# Shaping a minibinder against a Nitrosopumilus DUF1722 protein

The target, a DUF1722 domain-containing protein from Nitrosopumilus (possibly just one domain of it): MLSQDSLKFADIRNYVLERFEDVKTNPSMNKLVKFHTFNKFLFMACSQIELNKLGKIVANQEKLQTKDVLDSYEKHLKNILSKTPTRSRHANVLRRMYGHFNKKIPKSEQKTIEHLISEYQNNNITLSDMLYKLRTITSDIDNMYVVKQSYFLLFADKI

The starting 64-residue minibinder: MKTSKEKKYDQRLKFEKISPLTAIIQKKKGVSFEEALKEVKEKYPDLNYKKKITEEDYKKNIKF

Predicted starting complex, target first:
Amino acid sequence: MLSQDSLKFADIRNYVLERFEDVKTNPSMNKLVKFHTFNKFLFMACSQIELNKLGKIVANQEKLQTKDVLDSYEKHLKNILSKTPTRSRHANVLRRMYGHFNKKIPKSEQKTIEHLISEYQNNNITLSDMLYKLRTITSDIDNMYVVKQSYFLLFADKI
Amino acid sequence: MKTSKEKKYDQRLKFEKISPLTAIIQKKKGVSFEEALKEVKEKYPDLNYKKKITEEDYKKNIKF
Repeated sequence: MLSQDSLKFADIRNYVLERFEDVKTNPSMNKLVKFHTFNKFLFMACSQIELNKLGKIVANQEKLQTKDVLDSYEKHLKNILSKTPTRSRHANVLRRMYGHFNKKIPKSEQKTIEHLISEYQNNNITLSDMLYKLRTITSDIDNMYVVKQSYFLLFADKI
Repeated sequence: MKTSKEKKYDQRLKFEKISPLTAIIQKKKGVSFEEALKEVKEKYPDLNYKKKITEEDYKKNIKF
């Protein structure tokens, strides 16, 4: 069962939108970049295509004023968060998280994790169990970036 | 069984989850911050709560 039933995605969406209101308080591009970075996996679970659009806005190659960047970002933020993650999109996030550290673990564990992601895709294990296994791996390699992602913090409820 | 390293990692992760879970419960249930925090503490009874966590502490630690 997806963690959506125990912690509904609507609650996560509202939380993230409230955090964006915090970004708009004393706004800066640095705050926006931090907000975007810590939510990347969550956004990926909603839509990779829309995540790419958000990334272009943050890059701000047109050198727009911060207020205008935030206005544009907010519109696209509301759009991406309207897209509830699917099992397939969760599987893609799991593959991306795994890709951040797969070369740092033994090959036998690599094969195990790749199999577990396939089992998740096929609905044979829960998201919570899968994220628990990833937590175990990330603790061994001290990868705090992954575990501080909103995706991990909000969906990894077996800790 | 969890190693000492895993236990320390879990403590850190659980502390990181307190603020977002409290905020979600507070908004979802329309309860006070203290009522929401009590519910979160019941989920993680093994944490060492050295001091009261306030809304000001939450706002200072804006990560996403």

The site is mostly helical. The binder's first helix runs from target R135 and M144, past L153 and I159, to Y15 and D11, while its C-terminal tail reaches target F38.

All structures are computed, and each change's effect on binding comes from calculation rather than measurement. Every variant is made from the parent, meaning the best design so far. Substitutions are always in the binder.

## The first helix and the tail

What happens with K to P at position 17 and I to F at position 24, both in the first helix? The pair is predicted to destabilize the complex severely. In the parent, binder K17 hydrogen-bonds to the backbone of target L153 and A156, and binder I24 rests against target L7 and Y15. The variant has no reliable docked arrangement. Proline cannot donate those bonds, but either substitution could be responsible.

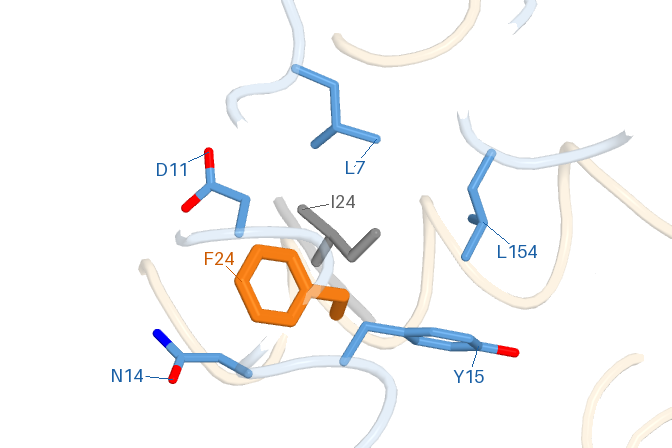
I to F at position 24 near target L7 and Y15, with the old side chain gray, the new one orange and target residues blue. These views use one predicted model apiece and draw its polar contacts as dashes; the text follows the consensus of the predictions, so the two can differ.

How about E to D at position 6, early in the helix, with K to F at position 63 in the tail? Strong destabilization is predicted. Binder F63 replaces a like-charge encounter with target K148 by packing against it and target F38, while position 6 loses its faint contacts. The binder also shifts, pulling its Y9 off target R135 and V147.

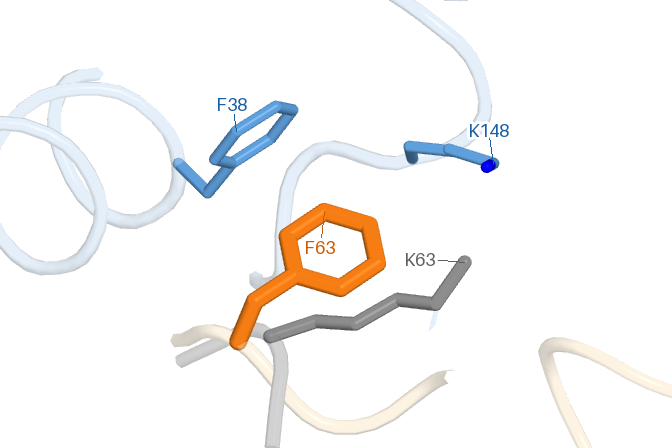
K to F at position 63, beside target F38 and K148.

What follows from E to F at position 6 and I to M at position 62, in the third helix? This variant is predicted to destabilize the complex. Binder M62 reaches target Y15, but binder F6 finds no lasting partner. The binder moves, giving up packing on target R135, D140 and I159, which may outweigh the gain.

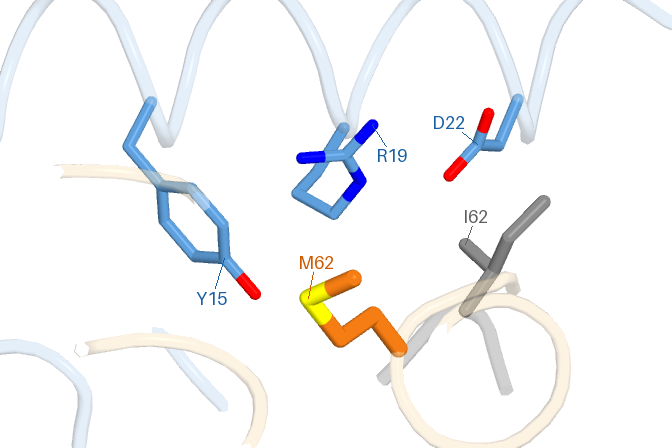
I to M at position 62, with target Y15, R19 and D22.

Does Y to E at position 9, in the first helix, matter? Predicted stability is essentially unchanged. The tyrosine hydrogen-bonds to target T138 and packs broadly around it, whereas glutamate only grazes target M144. The binder resettles with new tail contacts to target R19 and D22, perhaps compensating. The parent keeps Y9.

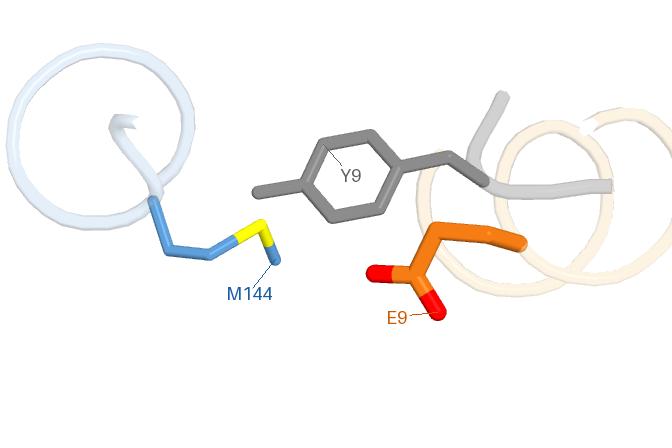
Y to E at position 9 near target M144, with the old binder overlaid on the new pose.

## Along the helix toward target Y15 and D11

What do E to L at position 16 and K to G at position 27 do? Together they are predicted to stabilize the complex, and this variant becomes the parent. Binder L16 keeps the contact with target L153 and adds target K148, while position 27 gives up its salt bridge to target E18. The binder shifts, gaining hydrogen bonds from its Y9 to the target N143 backbone and from its I62 backbone to target R19. Leucine plausibly suits its greasy neighbor better than glutamate, though neither substitution is tested alone.

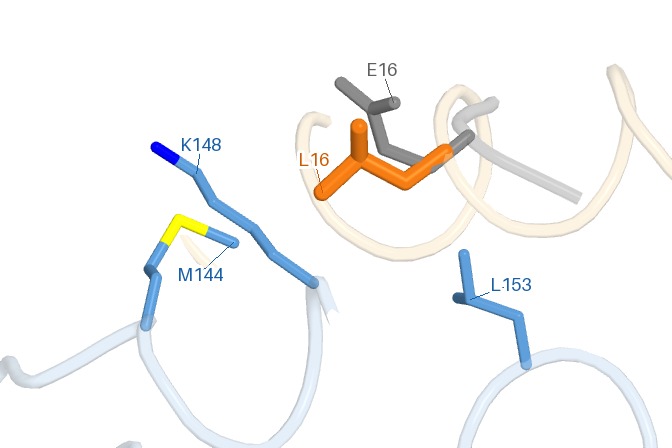
E to L at position 16, among target M144, K148 and L153.

And I to F at position 24 by itself? The complex is predicted to be greatly destabilized. The ring keeps target Y15 and trades target L7 for D11, I12 and L154. It may be too bulky here: touching more residues need not mean fitting better.

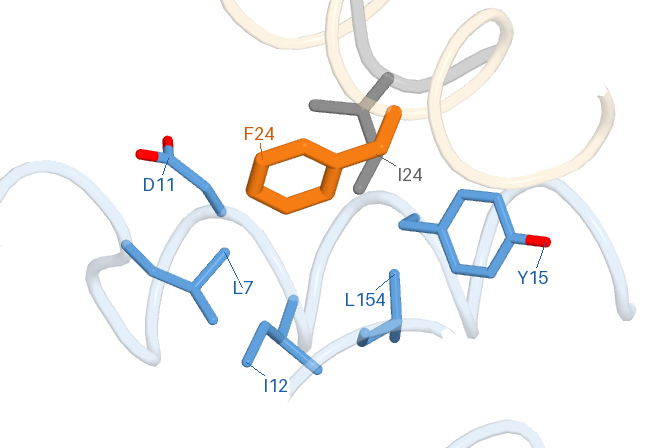
I to F at position 24, with target L7, I12, Y15 and L154.

How does the helix take K to E at position 5 and P to E at position 20? The prediction is a destabilized complex. Binder E20 adds a hydrogen bond to the target L154 backbone, but position 5 loses contact with target D142. Charge repulsion there, or the cost of placing a charge against target Y15 and L153, could explain it.

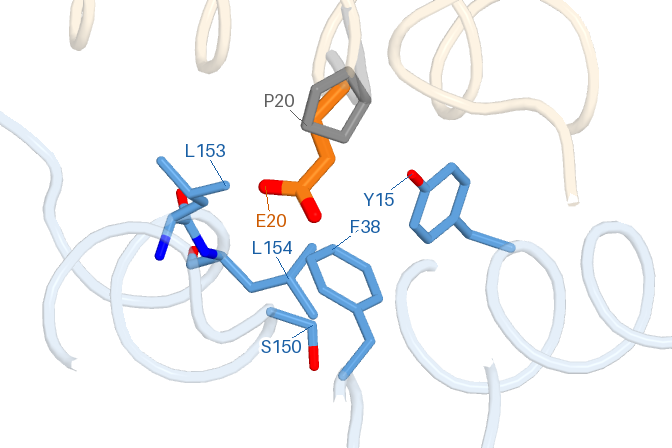
P to E at position 20, near target Y15, L153 and L154.

What about K to R at position 28 with L to V at position 47, in a loop? These are predicted to destabilize the complex. Arginine retains the salt bridge to target D11 but not the packing, and the shorter valine no longer holds target I159. The binder's backbone bond to target R19 also disappears.

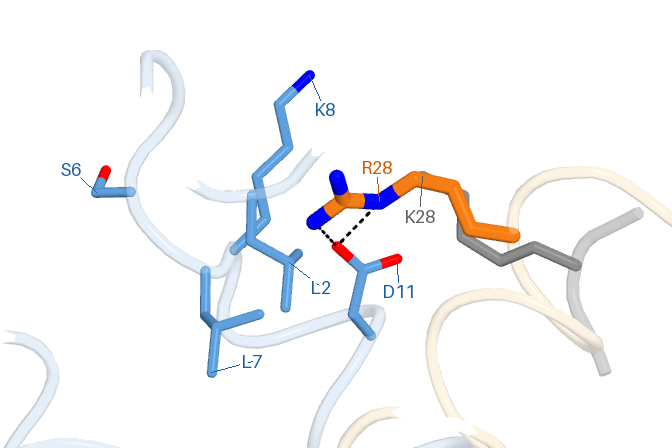
K to R at position 28, beside target L7 and D11.

## Around target I159 and the acidic patch

What comes of K to Y at position 14 and K to G at loop position 51? They are predicted to stabilize the complex, and both carry forward. Binder Y14 lies against target I159, which lysine only brushes. Pairing a ring with this hydrophobic side chain is a plausible gain, although position 51, with no steady target contact before or after, could contribute through loop shape.

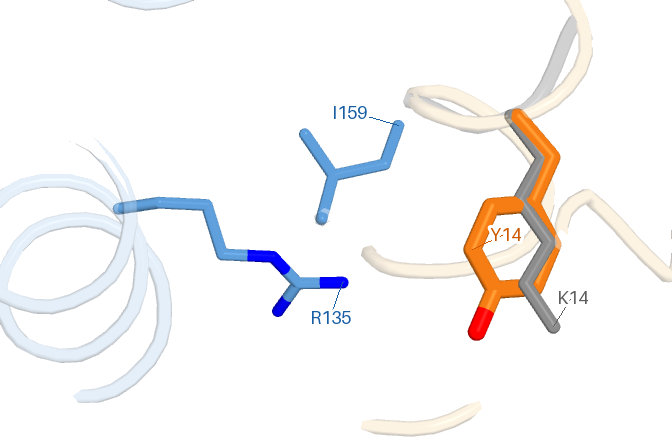
K to Y at position 14, with target R135 and I159.

Where do K to R at position 5 and Y to F at loop position 44 lead? Predicted stability stays about level, so the parent remains. Binder R5 turns packing against target D142 into a salt bridge and hydrogen-bonds to the target S139 backbone, while position 44 skims target L2 either way. Such polar contacts may only repay the cost of shedding water.

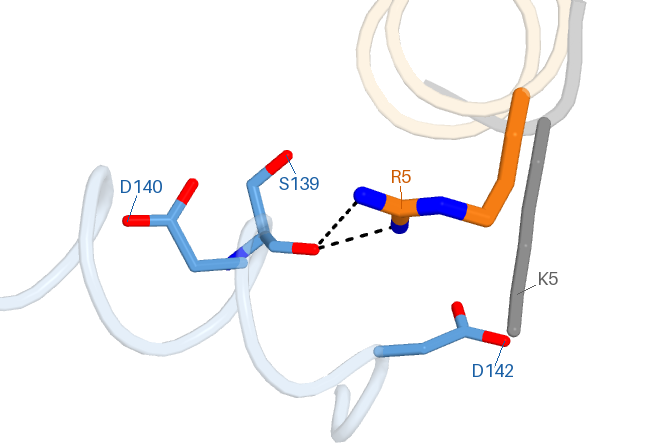
K to R at position 5, near target S139, D140 and D142.

What if Y to V at position 9 accompanies L to A at position 47? A large destabilization is predicted, with no trustworthy placement of the binder. In the parent, binder Y9 bonds to target T138 and N143, and binder L47 touches target I159. Since glutamate is tolerated at position 9 in an earlier parent, losing tyrosine may not be the whole explanation.

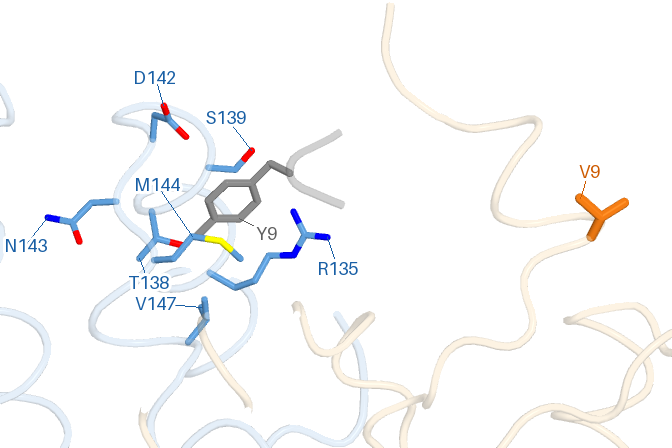
Y to V at position 9, overlaid on the parent's pose near target T138, N143 and M144.

How does R to K at position 12 fare? It is predicted to destabilize the complex. Both side chains lean on target M144, and lysine even avoids the nearby like charge of target K148, so the contacts do not explain the loss.

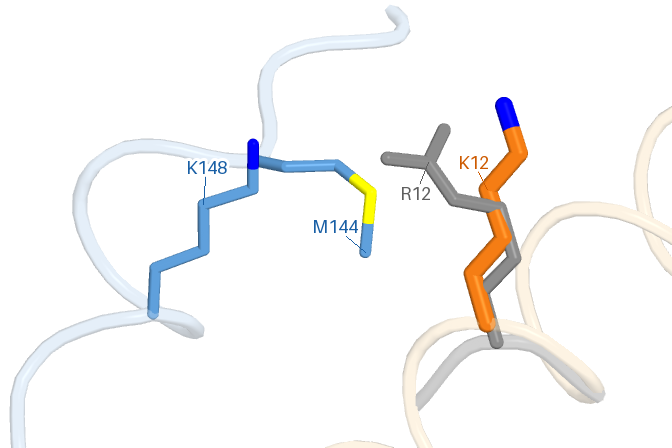
R to K at position 12, with target M144 and K148.

What is the effect of E to Q at position 6? Sharp destabilization is predicted. Glutamine removes a like-charge pairing with target D140 and makes only glancing contact. Far away, binder I62 loses its bond to target R19, and binder F64 leaves target R19 and V23. How the effect travels that far is unclear.

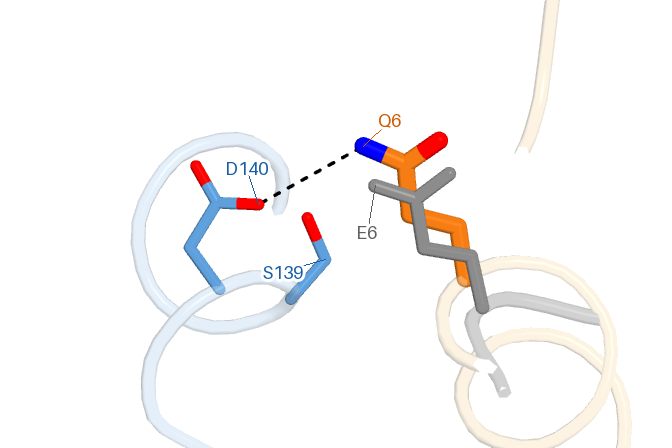
E to Q at position 6, beside target S139 and D140.

## The hydrophobic center and the tail's pocket

What happens with L to K at position 13 and F to H at position 64? The pair is predicted to destabilize the complex heavily, leaving no dependable bound model. In the parent, binder L13 sits against target R135, V147 and I159, and binder F64 nestles among target R19, V23, K34, F35 and F38. Both substitutions add polarity where nonpolar packing probably matters.

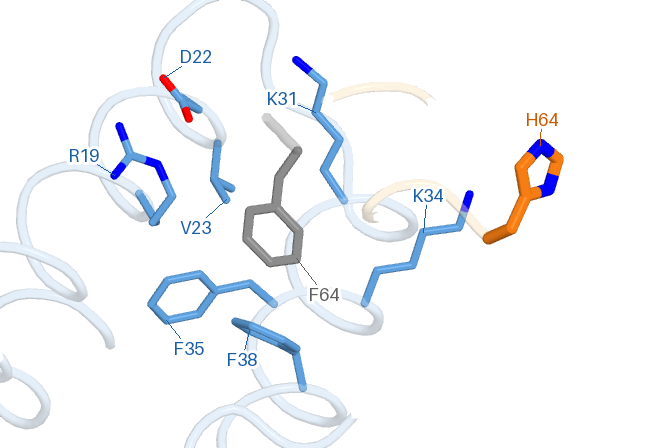
F to H at position 64, overlaid on the parent's pose near target V23, F35 and F38.

And P to A at position 20, within the first helix? Alanine is predicted to stabilize the complex and joins the parent. Proline packs against target Y15 and L153, while alanine only brushes them and target L154. The benefit may therefore come from the helix itself, since alanine restores a backbone hydrogen-bond donor without adding a charge.

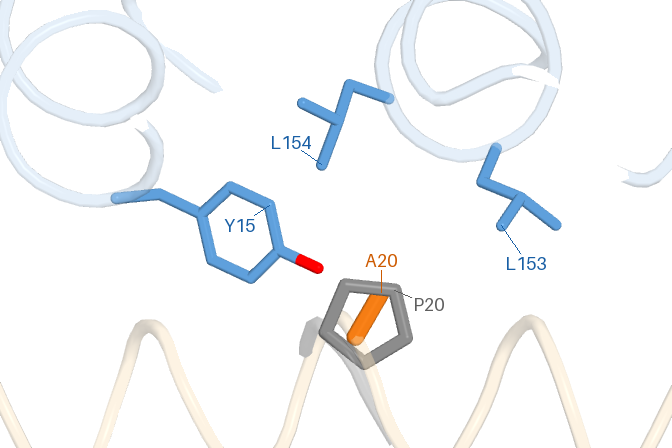
P to A at position 20, with target Y15, L153 and L154.

What does K to A at position 17 do? It is predicted to destabilize the complex drastically, and the binder cannot be placed with confidence. Lysine packs against target L153 and I159 and bonds to the backbone of target L153 and A156. Alanine lacks both the reach and the amino group, suggesting that this lysine is an anchor.

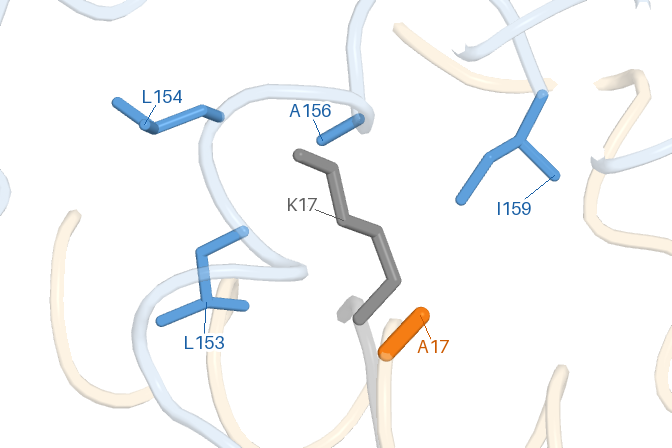
K to A at position 17, near target L153, A156 and I159.

How do D to M at position 10 and L to I at position 16 play out? The predicted result is a much less stable complex. Methionine exchanges a salt bridge with target R135 for packing, and isoleucine still meets target L153. Binder Y9 also loses its bonds to target T138 and N143. The missing charge or isoleucine's weaker helix preference could contribute.

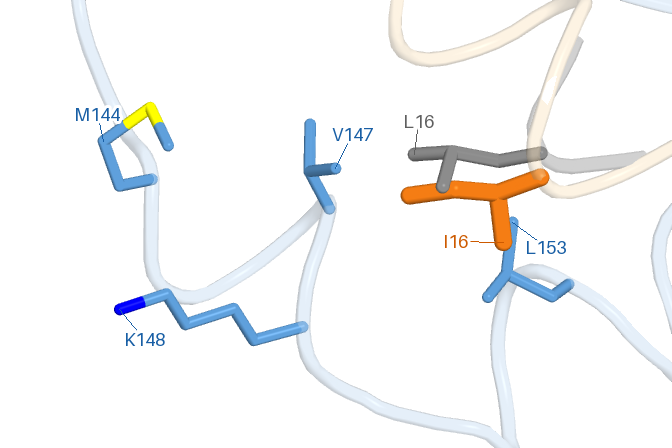
L to I at position 16, among target M144, K148 and L153.

What about I to Q at position 24 with F to L at position 64? Major destabilization is predicted, and no convincing docking emerges. Glutamine puts a polar group where isoleucine meets target L7 and Y15, and leucine removes the ring beside target F35 and F38. Their effects cannot be separated.

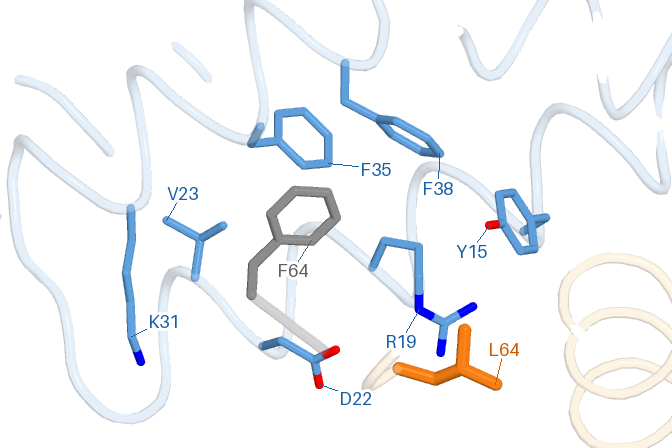
F to L at position 64, overlaid on the parent's pose near target R19, F35 and F38.

What results from L to P at position 16 and A to P at position 20? They are predicted to destabilize the complex profoundly, leaving its geometry uncertain. Both positions face target L153 in the parent. Earlier parents accommodate proline at 20, so the likelier cause is helix disruption by proline at 16, alone or combined with it.

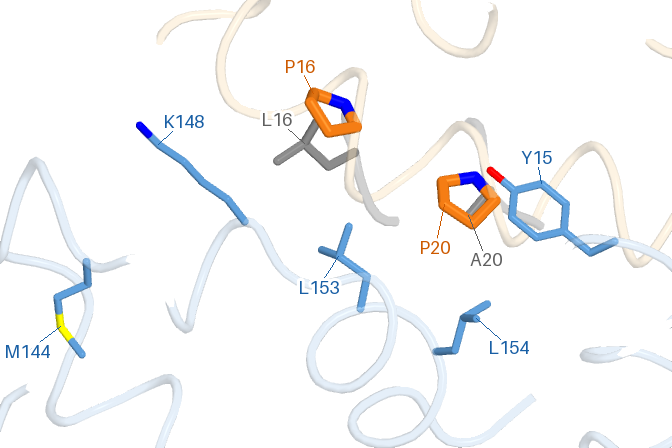
L to P at position 16 and A to P at position 20, with target Y15, K148 and L153.

## What this surface wants

The best design combines K to Y at position 14, E to L at 16, P to A at 20, K to G at 27 and K to G at 51. Its complex is predicted to be far more stable than the starting one.

Its sequence: MKTSKEKKYDQRLYFLKISALTAIIQGKKGVSFEEALKEVKEKYPDLNYKGKITEEDYKKNIKF

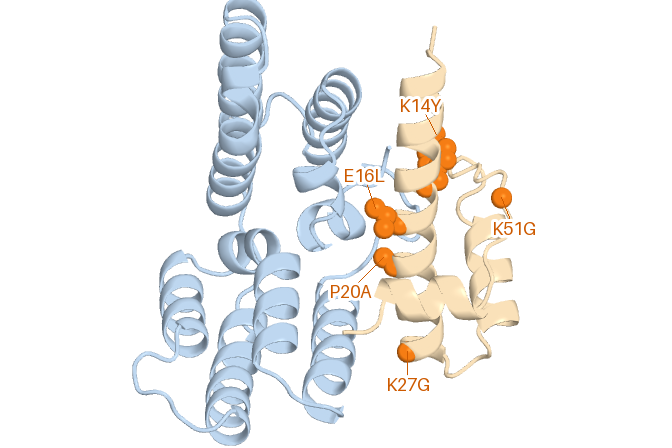
The final complex, with the target pale blue, the binder pale orange and side chains that differ from the start as orange spheres.

The predictions favor a regular first helix with lysine at 17 reaching the target backbone, alanine at 20, and isoleucine at 24 against target L7 and Y15. They also prefer binder E6 and R12 to close relatives, for reasons the contacts leave open.

Paired substitutions support the rest less directly: leucines at 13 and 16 and tyrosine at 14 for the patch around target L153 and I159, binder D10 and K28 for salt bridges to target R135 and D11, and phenylalanine at 64 beside target F35 and F38. Binder Y9 is well connected, yet replaceable by glutamate in the starting design.

The computed results argue against proline in the helix, a bulky ring at 24, and polar groups at hydrophobic contacts. They also caution against choosing a substitution just because it adds contacts or looks conservative.